# Fitting a helical minibinder to a Paenibacillus 3D domain-containing protein

This site asks a binder to satisfy two kinds of chemistry at once. The target, a 3D domain-containing protein from Paenibacillus, presents a hydrophobic patch bordered by charged residues, alongside polar loops with exposed backbone. A three-helix, 71-residue minibinder has to cover the patch without stranding the polar groups. All structures and outcomes here come from computation, and none is an experimental measurement.

Target sequence: MKLLKVVSGAALSSAMLLTIASGAFAQASSPVAKEASDVSVTLDGKTTTFSSAEIDRLAAQNNVDANALRKAIESGPDEERRFSPFSKLPQLKNKGITTQEQLDQANAQRLSSTGEPLVKSKAASKSSSFSALSTISKTNQDSTAYNWTGNQTANGNWPALGICAVHRQIDIGGSTYAPVIPFGKLLSTNKDIWLPDGVGYKSDFTVDDTGSGPNRTAYWIDIYYHNDTQSAINYGVIKLDYTYTS

Starting binder: MRRSRLLREALEEARRFYRRLQSYDVNEAVTLLAAFMLRLFRKMRERGASEEDIEEVKRILDEYRDRIRRR

Predicted structure:
């Protein structure tokens, strides 16, 4: 009877099994009672099973929780998670953000590593210069942020604040590795976006890189944040409109 | 040394995945990276990649994990 409330945690085991069964694992193999800790994932209609021994070995090699690893495997190869301020922004947790509505409001207020709003609405100004016939508009596109990776951009430059990455044609159903917006195009966003290192707010970004954004919109943009990792984490996913001249 | 097509494709897939992990907290990012390693190595073996090429990809992904933990 010592610490044995923990032993009654067998209900926890059942809940974990139910969670595994309700995930991608559920389509898997018929009838294997002995492989409750094995994990199956379906890729392009093909089911692959990873043994518990493989999972436990990899969890140990990476110093991660094996049950968390099982859940991540079950989520599939292209799993992406939206930014959550609760796990990454102690400042927001310290403000008492504990409900979904509060979380949605905090996401709307997204703050830099130094407390500036990452995104501000621009002063309303209808474009009073006539749009050229070559002006292209993209609406309601996903935007994200990324940091220095030690590499040049896909265009062969050292990255600088004020650039962004876009999908490649092949990432949106095309046939080439070319960017979906040509390198060098200047995107004019409908919101002011805070950038680190004394740059401050900008609403124009040069396409200079490519990236992969599975489950992002076709004309997603990824905004470069240099070494300000906390601001890039806080950015999460923000909807933007933008224009450029073709 | 010479990089095979399978090795080059795997390294690019790894770089693209690593970029996405920058929006996650450290523990979640490392866990997702470990899951990615398992799936990527299975795919590489199924496509006939050598164990030497798989070890090279592993070395790069281990460096990405270490960078995540240094954040």
């Amino acid at each position: 009877m010592k610490l044995l409330k923990v032993v009654s945690g067998a209900a926890l085991s059942s809940a974990m099994l139910l969670t595994i069964a309700s995930g991608a694992f559920a389509q898997a193999s018929s009838p294997v009672a002995k492989e409750a800790s094995d994990v199956s994932v379906t890729l392009d209609g093909k089911t692959t099973t990873f043994s518990s021994a493989e999972i436990d070995r990899l969890a140990a090699q990476n110093n991660v929780d094996a049950n968390a690893l099982r859940k991540a495997i079950e989520s599939g190869p292209d799993e992406e998670r939206r930014f959550s301020p609760f796990s990454k922004l102690p400042q927001l947790k310290n403000k008492g953000i504990t409900t979904q509505e509060q979380l949605d409001q905090a996401n709307a207020q997204r703050l830099s590593s130094t407390g500036e709003p990452l995104v501000k609405s621009k002063a309303a100004s209808k474009s009073s210069s006539f749009s050229a016939l070559s002006t292209i508009s993209k609406t309601n596109q996903d935007s994200t942020a990324y940091n220095w990776t030690g590499n040049q951009t896909a265009n062969g430059n050292w990255p600088a604040l004020g650039i962004c990455a876009v999908h490649r044609q092949i990432d949106i159903g095309g046939s080439t590795y070319a960017p979906v917006i040509p390198f060098g195009k200047l995107l004019s966003t409908n919101k002011d976006i805070w950038l680190p290192d004394g740059v401050g707010y900008k609403s124009d970004f040069t396409v200079d890189d490519t990236g992969s954004g599975p489950n992002r919109t076709a004309y997603w943009i990824d905004i470069y944040y240099h070494n300000d990792t906390q601001s890039a984490i806080n950015y999460g996913v923000i909807k933007l409109d933008y224009t450029y001249t073709s | 040394m010479r990089r095979s097509r399978l090795l080059r494709e795997a390294l690019e897939e790894a770089r693209r995945f690593y970029r996405r992990l920058q929006s996650y907290d450290v523990n979640e990012a490392v866990t997702l990276l470990a899951a990615f390693m398992l799936r990527l190595f299975r795919k590489m073996r199924e496509r006939g990649a050598s164990e030497e090429d798989i070890e090279e990809v592993k070395r790069i992904l281990d460096e990405y994990r270490d960078r995540i933990r240094r954040r």

Binder helix 2 initially lies across the target's Phe50, Leu58, Leu69 and Ile73, while helix 1 reaches the loops around Tyr146 and Ser212. Each step modifies the running best and is compared with it.

## Helices 1 and 3 and the polar loops

The first step is R67N in helix 3, where binder Arg67 only grazes target Thr149. The change is computed to be neutral, so the starting design stays. Asn67 brushes target Gly150, and binder Tyr18 gains packing against Thr149. Such a peripheral position probably has little use for a long cationic side chain.

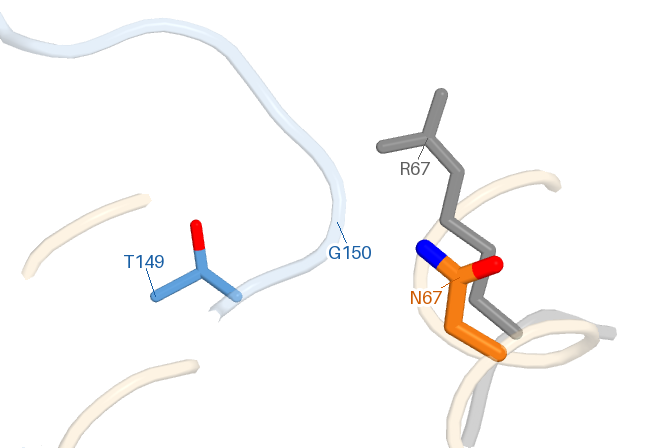
R67N near target Thr149 and Gly150, with the old side chain in gray, the new one in orange and target residues in blue. Dashes in these pictures mark polar contacts in a single prediction; the text goes by what most predictions agree on, which may be fewer bonds.

Next comes R20T+L61I. Binder Arg20, in helix 1, lightly touches target Glu80 and Ser212, while Leu61 in helix 3 has no lasting target contact. The pair is computed to be favorable and becomes the running best. Thr20 still skims Ser212, and Ile61 stays off the interface. The pose shifts: binder Arg15 packs against target Asn151, and Arg39 reaches Leu43 and hydrogen-bonds to the Ile73 backbone, while some contacts with Asn62 and Asn63 disappear. A shorter residue at 20 may let the binder settle differently, but the two effects cannot be separated.

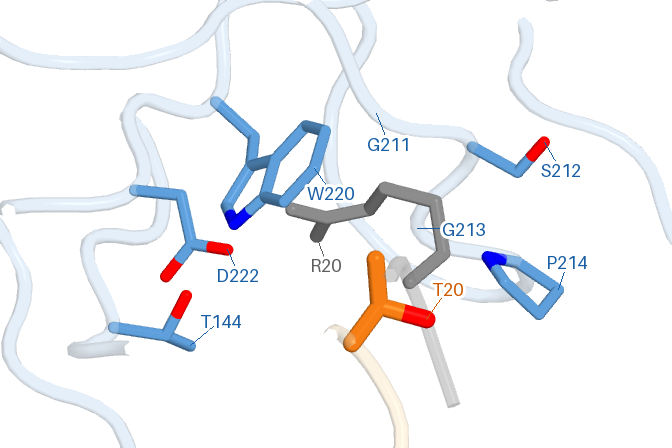
R20T beside target Gly211, Ser212, Gly213 and Pro214.

## Helix 2 and the loop leading into it

In D25E+E28V, the binder's loop residue Asp25 starts out resting on target Pro90, and Glu28 in helix 2 has no consistent partner. This step is computed to be strongly unfavorable. No reliable binding pose emerges, so there are no new contacts to inspect. Valine's poor helix propensity could matter, as could lengthening the loop acid.

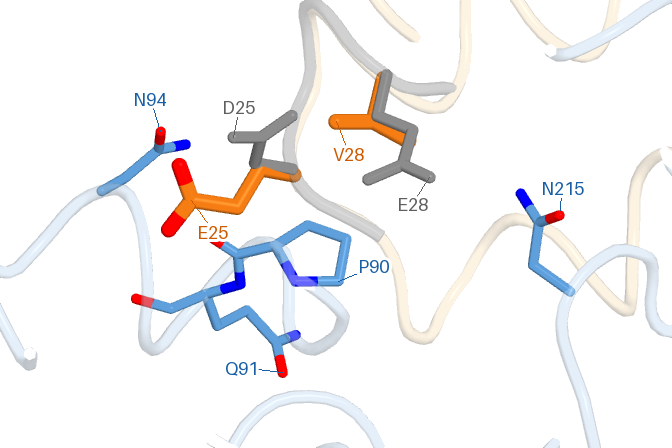
D25E+E28V overlaid on the earlier pose, near target Pro90, Gln91, Asn94 and Asn215.

A35V enlarges a helix 2 alanine that sits against target Ala72 and Ile73. The result is computed to be strongly unfavorable, with the binder no longer confidently placed. The likely cause is crowding: where two helices approach this closely, even two extra methyl groups can force them apart.

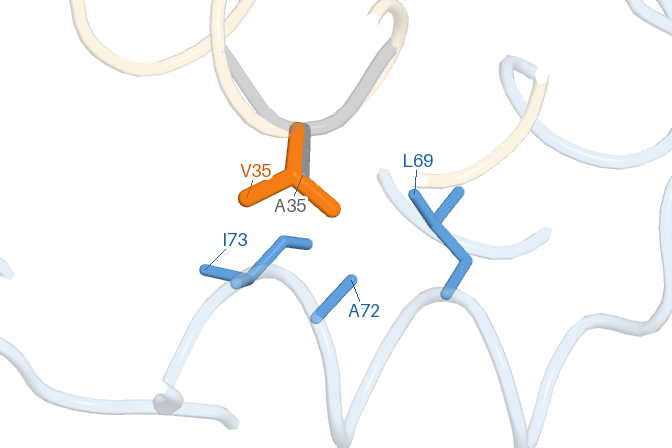
A35V overlaid on the earlier pose, facing target Leu69, Ala72 and Ile73.

Q22L+R39Q alters both main binding helices. Binder Gln22 is in marginal contact with target Gln91 and Asn147, whereas Arg39 lies against Leu43 and Phe50 and bonds to the Ile73 backbone. The combination is computed to be very unfavorable, and its pose is uncertain. Glutamine can donate hydrogen bonds but lacks arginine's reach and charge, which may explain the loss, though Leu22 could contribute.

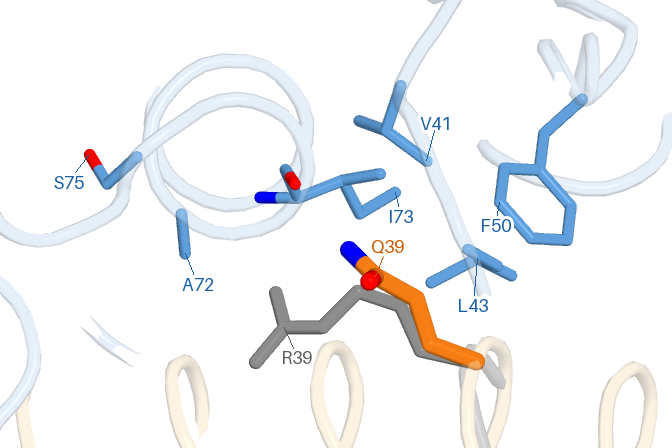
R39Q overlaid on the earlier pose, among target Leu43, Phe50, Ala72 and Ile73.

A35I returns to the binder alanine facing target Ala72 and Ile73. It is computed to be strongly unfavorable and yields no dependable complex. Isoleucine, like valine, branches right beside the backbone, so either bulk or branching could be the trouble.

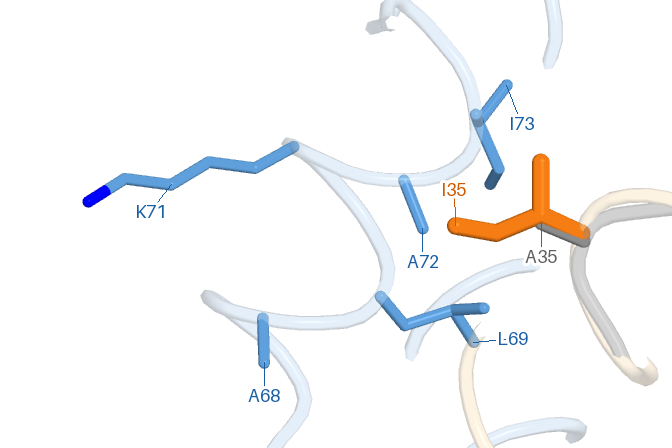
A35I overlaid on the earlier pose, near target Leu69, Ala72 and Ile73.

T20S+R39L trims binder Thr20, which skims target Ser212, and replaces the arginine spanning Leu43, Phe50 and the Ile73 backbone. This too is computed to be heavily unfavorable, leaving the placement unresolved. Leucine suits hydrophobic neighbors but has no side-chain donor for that backbone carbonyl, a plausible cost that cannot be separated from Ser20's effect.

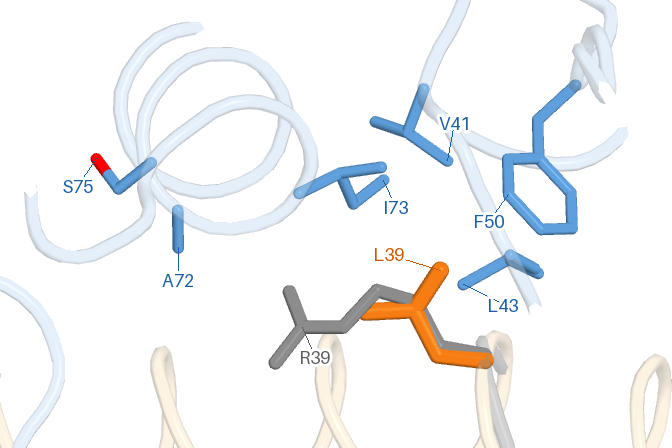
R39L overlaid on the earlier pose, beside target Leu43, Phe50 and Ile73.

E13V+Y24R involves two glancing contacts: binder Glu13 in helix 1 with target Arg168, and loop residue Tyr24 with Pro90. The step is computed to be unfavorable. Val13 just reaches target Glu79, and Arg24 finds no stable partner. As the pose moves, binder Arg15 leaves Asn151, and Arg42 and Lys43 leave target Leu43. The penalty may lie in this repositioning, since neither original contact was substantial.

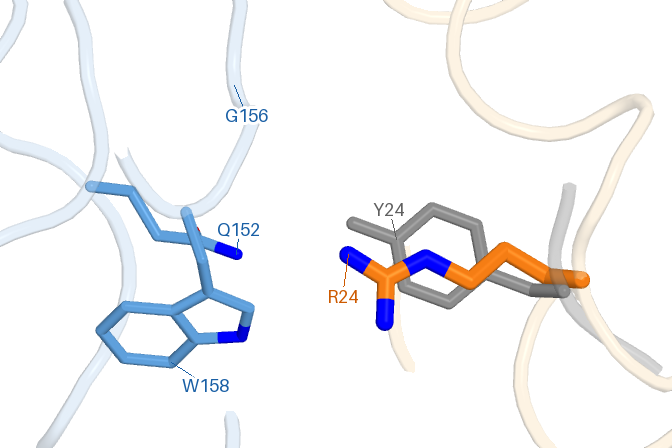
Y24R with the old binder overlaid on the new pose, near target Gln152, Gly156 and Trp158.

## Helix 2 along the target's strands

R42F+R47V removes two charges from the binder. Arg42 lies across target Leu43, Thr48 and Phe50, hydrogen-bonds to the Thr49 backbone and forms a salt bridge with Glu54; Arg47 pairs with target Asp44. The double substitution is computed to be unfavorable, and the binder adopts a different pose. Phe42 keeps the packing partners but none of the polar bonds, and Val47 loses steady contact. Packing alone apparently cannot replace the arginines' polar interactions.

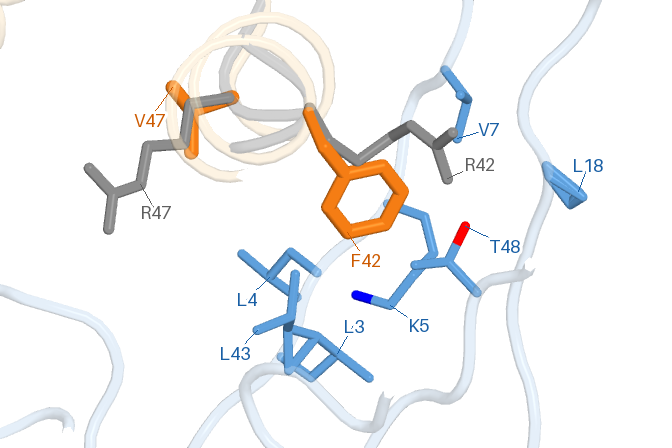
R42F+R47V with the old binder overlaid on the new pose, showing target Leu3, Leu4, Leu18, Leu43 and Thr48.

With E28A+A35L, the unpartnered binder Glu28 changes along with the alanine on target Ala72 and Ile73. The outcome is computed to be strongly unfavorable, with no trustworthy pose. Ala28 complicates the reading, but leucine is helix-friendly and not beta-branched, so size is the simplest explanation covering all the replacements at 35.

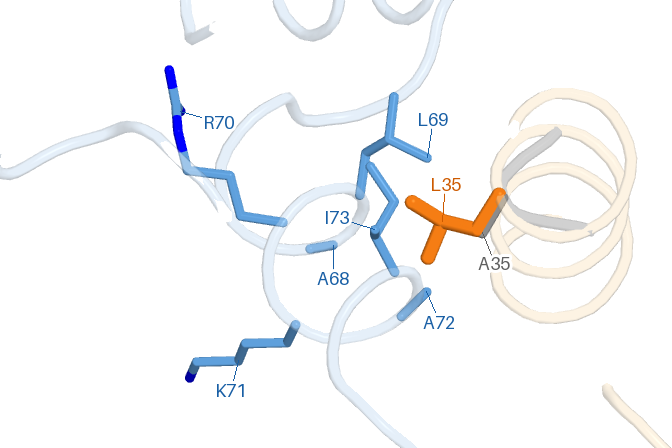
A35L overlaid on the earlier pose, against target Leu69, Ala72 and Ile73.

F17L+R39E changes binder Phe17, a helix 1 residue that brushes target Ser212, and reverses the charge beside Leu43, Phe50 and Ile73. It is computed to be severely unfavorable, and no convincing complex forms. Glutamate cannot donate to the Ile73 carbonyl. Every Arg39 replacement comes with a second substitution, but their shared outcome suggests that this long donor matters.

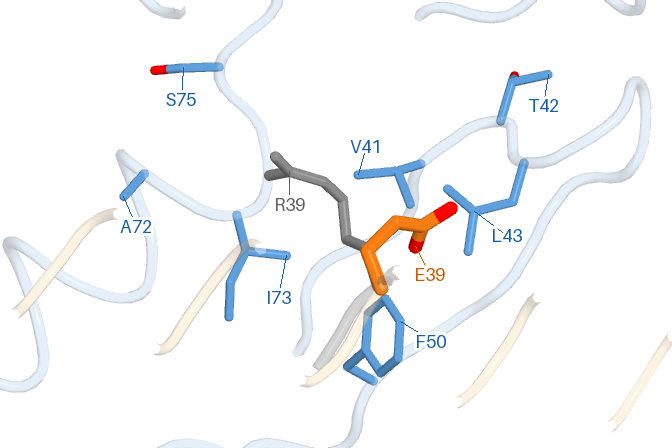
R39E overlaid on the earlier pose, near target Leu43, Phe50 and Ile73.

E46I replaces the helix 2 glutamate that forms a salt bridge with the target's Lys46. On its own, it is computed to be favorable, and it becomes the running best. Ile46 packs against target Leu43 and Lys46. The pose shifts, costing binder Arg15 its contact with Asn151 and Arg19 its packing on Tyr146 and Thr149. An exposed salt bridge often gains little over hydration, so covering leucine and the lysine's aliphatic stem is probably worth more.

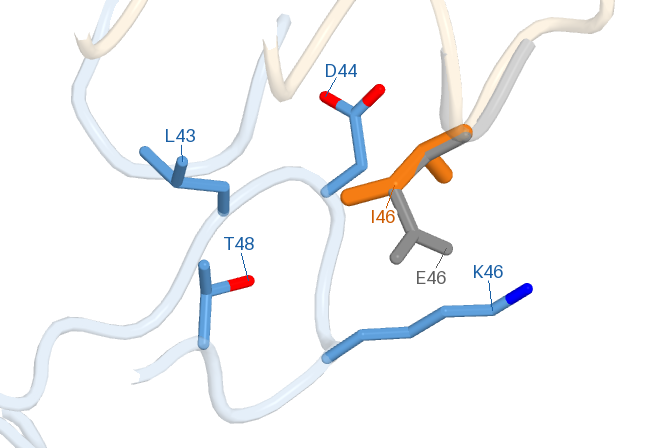
E46I with the old binder overlaid on the new pose, beside target Leu43, Asp44, Lys46 and Thr48.

## The Leu58 patch and the Pro214 loop

In F17Y+A34L, binder Phe17 now lies at the fringe of target Arg81, and Ala34 in helix 2 rests on Leu58. The pair is computed to be favorable and is carried forward. Tyr17 packs against target Pro214, and Leu34 covers both Leu58 and Asn62. In the shifted pose, binder Arg19 regains Tyr146 and Arg16 meets Arg168 despite their like charges, while Arg42 leaves Leu43. Aromatic packing on proline and better filling beside Leu58 could both help; neither is tested alone.

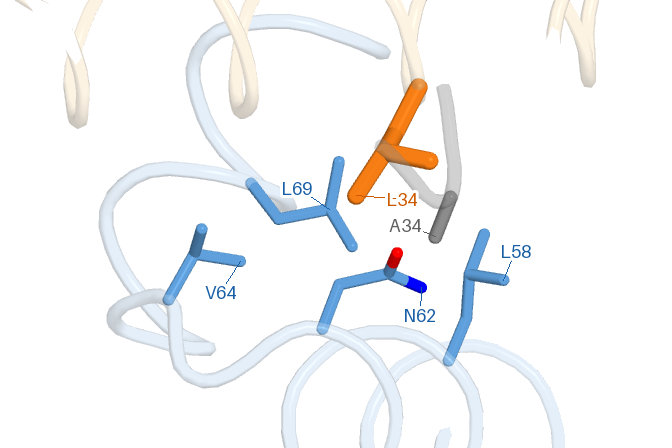
A34L among target Leu58, Asn62, Val64 and Leu69.

Y24K+D25E revisits the binder's loop. Tyr24 now packs against and hydrogen-bonds to both target Pro214 (through its backbone) and Arg216, while Asp25 hovers near Ser87, Lys88, Pro90 and Gln91. The step is computed to be about neutral, and the running best stands. Lys24 forms a salt bridge with target Asp78, Glu25 has no regular contact, and a shift breaks the Arg16–Arg168 and Arg19–Tyr146 contacts. The new ion pair may offset those losses. Tolerance of Glu25 here also casts suspicion on Val28 in the earlier pairing, although the background differs.

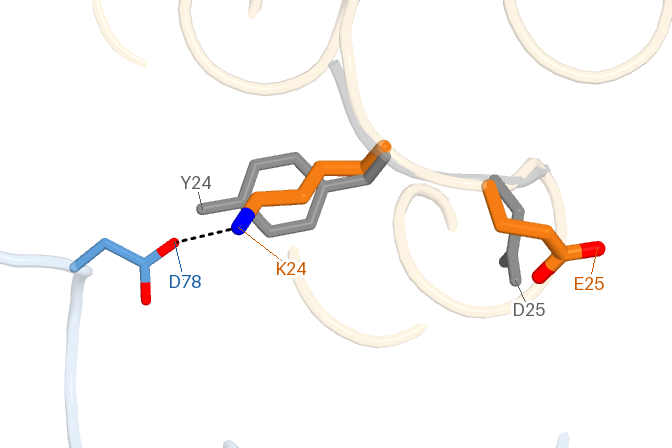
Y24K+D25E with the old binder overlaid on the new pose, showing target Asp78.

Y24Q+L34Y replaces the binder tyrosine on target Pro214 and Arg216, together with the leucine on Leu58 and Asn62. It is computed to be strongly unfavorable. Gln24 only grazes target Glu80, while Tyr34 keeps leucine's partners and adds a hydrogen bond to Asn62. The pose moves, binder Lys43 gains target Asp44, and Arg16 and Arg19 again lose Arg168 and Tyr146. Those same losses were tolerated with Lys24, so a poorly fitting ring at 34, the lack of a compensating salt bridge at 24, or both may be responsible.

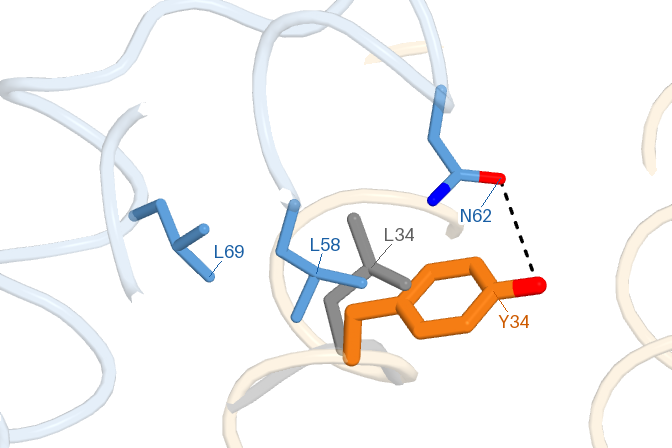
L34Y with the old binder overlaid on the new pose, near target Leu58, Asn62 and Leu69.

## What this target wants

The best design carries F17Y+R20T+A34L+E46I+L61I. It has a confidently modelled interface and is computed to be far more favorable than the start.

Final binder: MRRSRLLREALEEARRYYRTLQSYDVNEAVTLLLAFMLRLFRKMRIRGASEEDIEEVKRIIDEYRDRIRRR

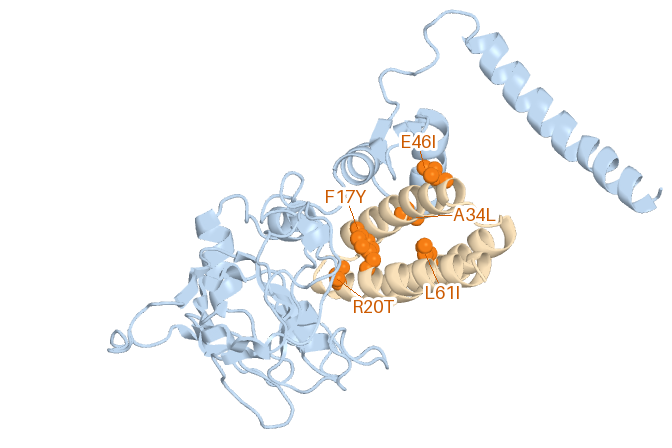
The final complex, with the target pale blue, the binder pale orange and side chains that differ from the start as orange spheres.

The predictions favor a close-fitting hydrophobic face on binder helix 2: alanine at 35 against target Ala72 and Ile73, leucine at 34 over Leu58, and isoleucine at 46 beside Leu43. Val30, Thr31 and Leu38 complete that face but were never varied. Around it, they favor keeping Arg39 for the Ile73 backbone, Arg42 for Glu54 and the Thr49 backbone, and Arg47 for Asp44, though the evidence comes from paired substitutions.

Toward the target's loops, the preferred binder has Tyr17 on Pro214, a compact Thr20 by Gly211 and Gly213, and a residue at 24 that finds a partner, whether tyrosine or lysine. The predictions argue most clearly against enlarging Ala35, and more tentatively against replacing those arginines or putting tyrosine at 34.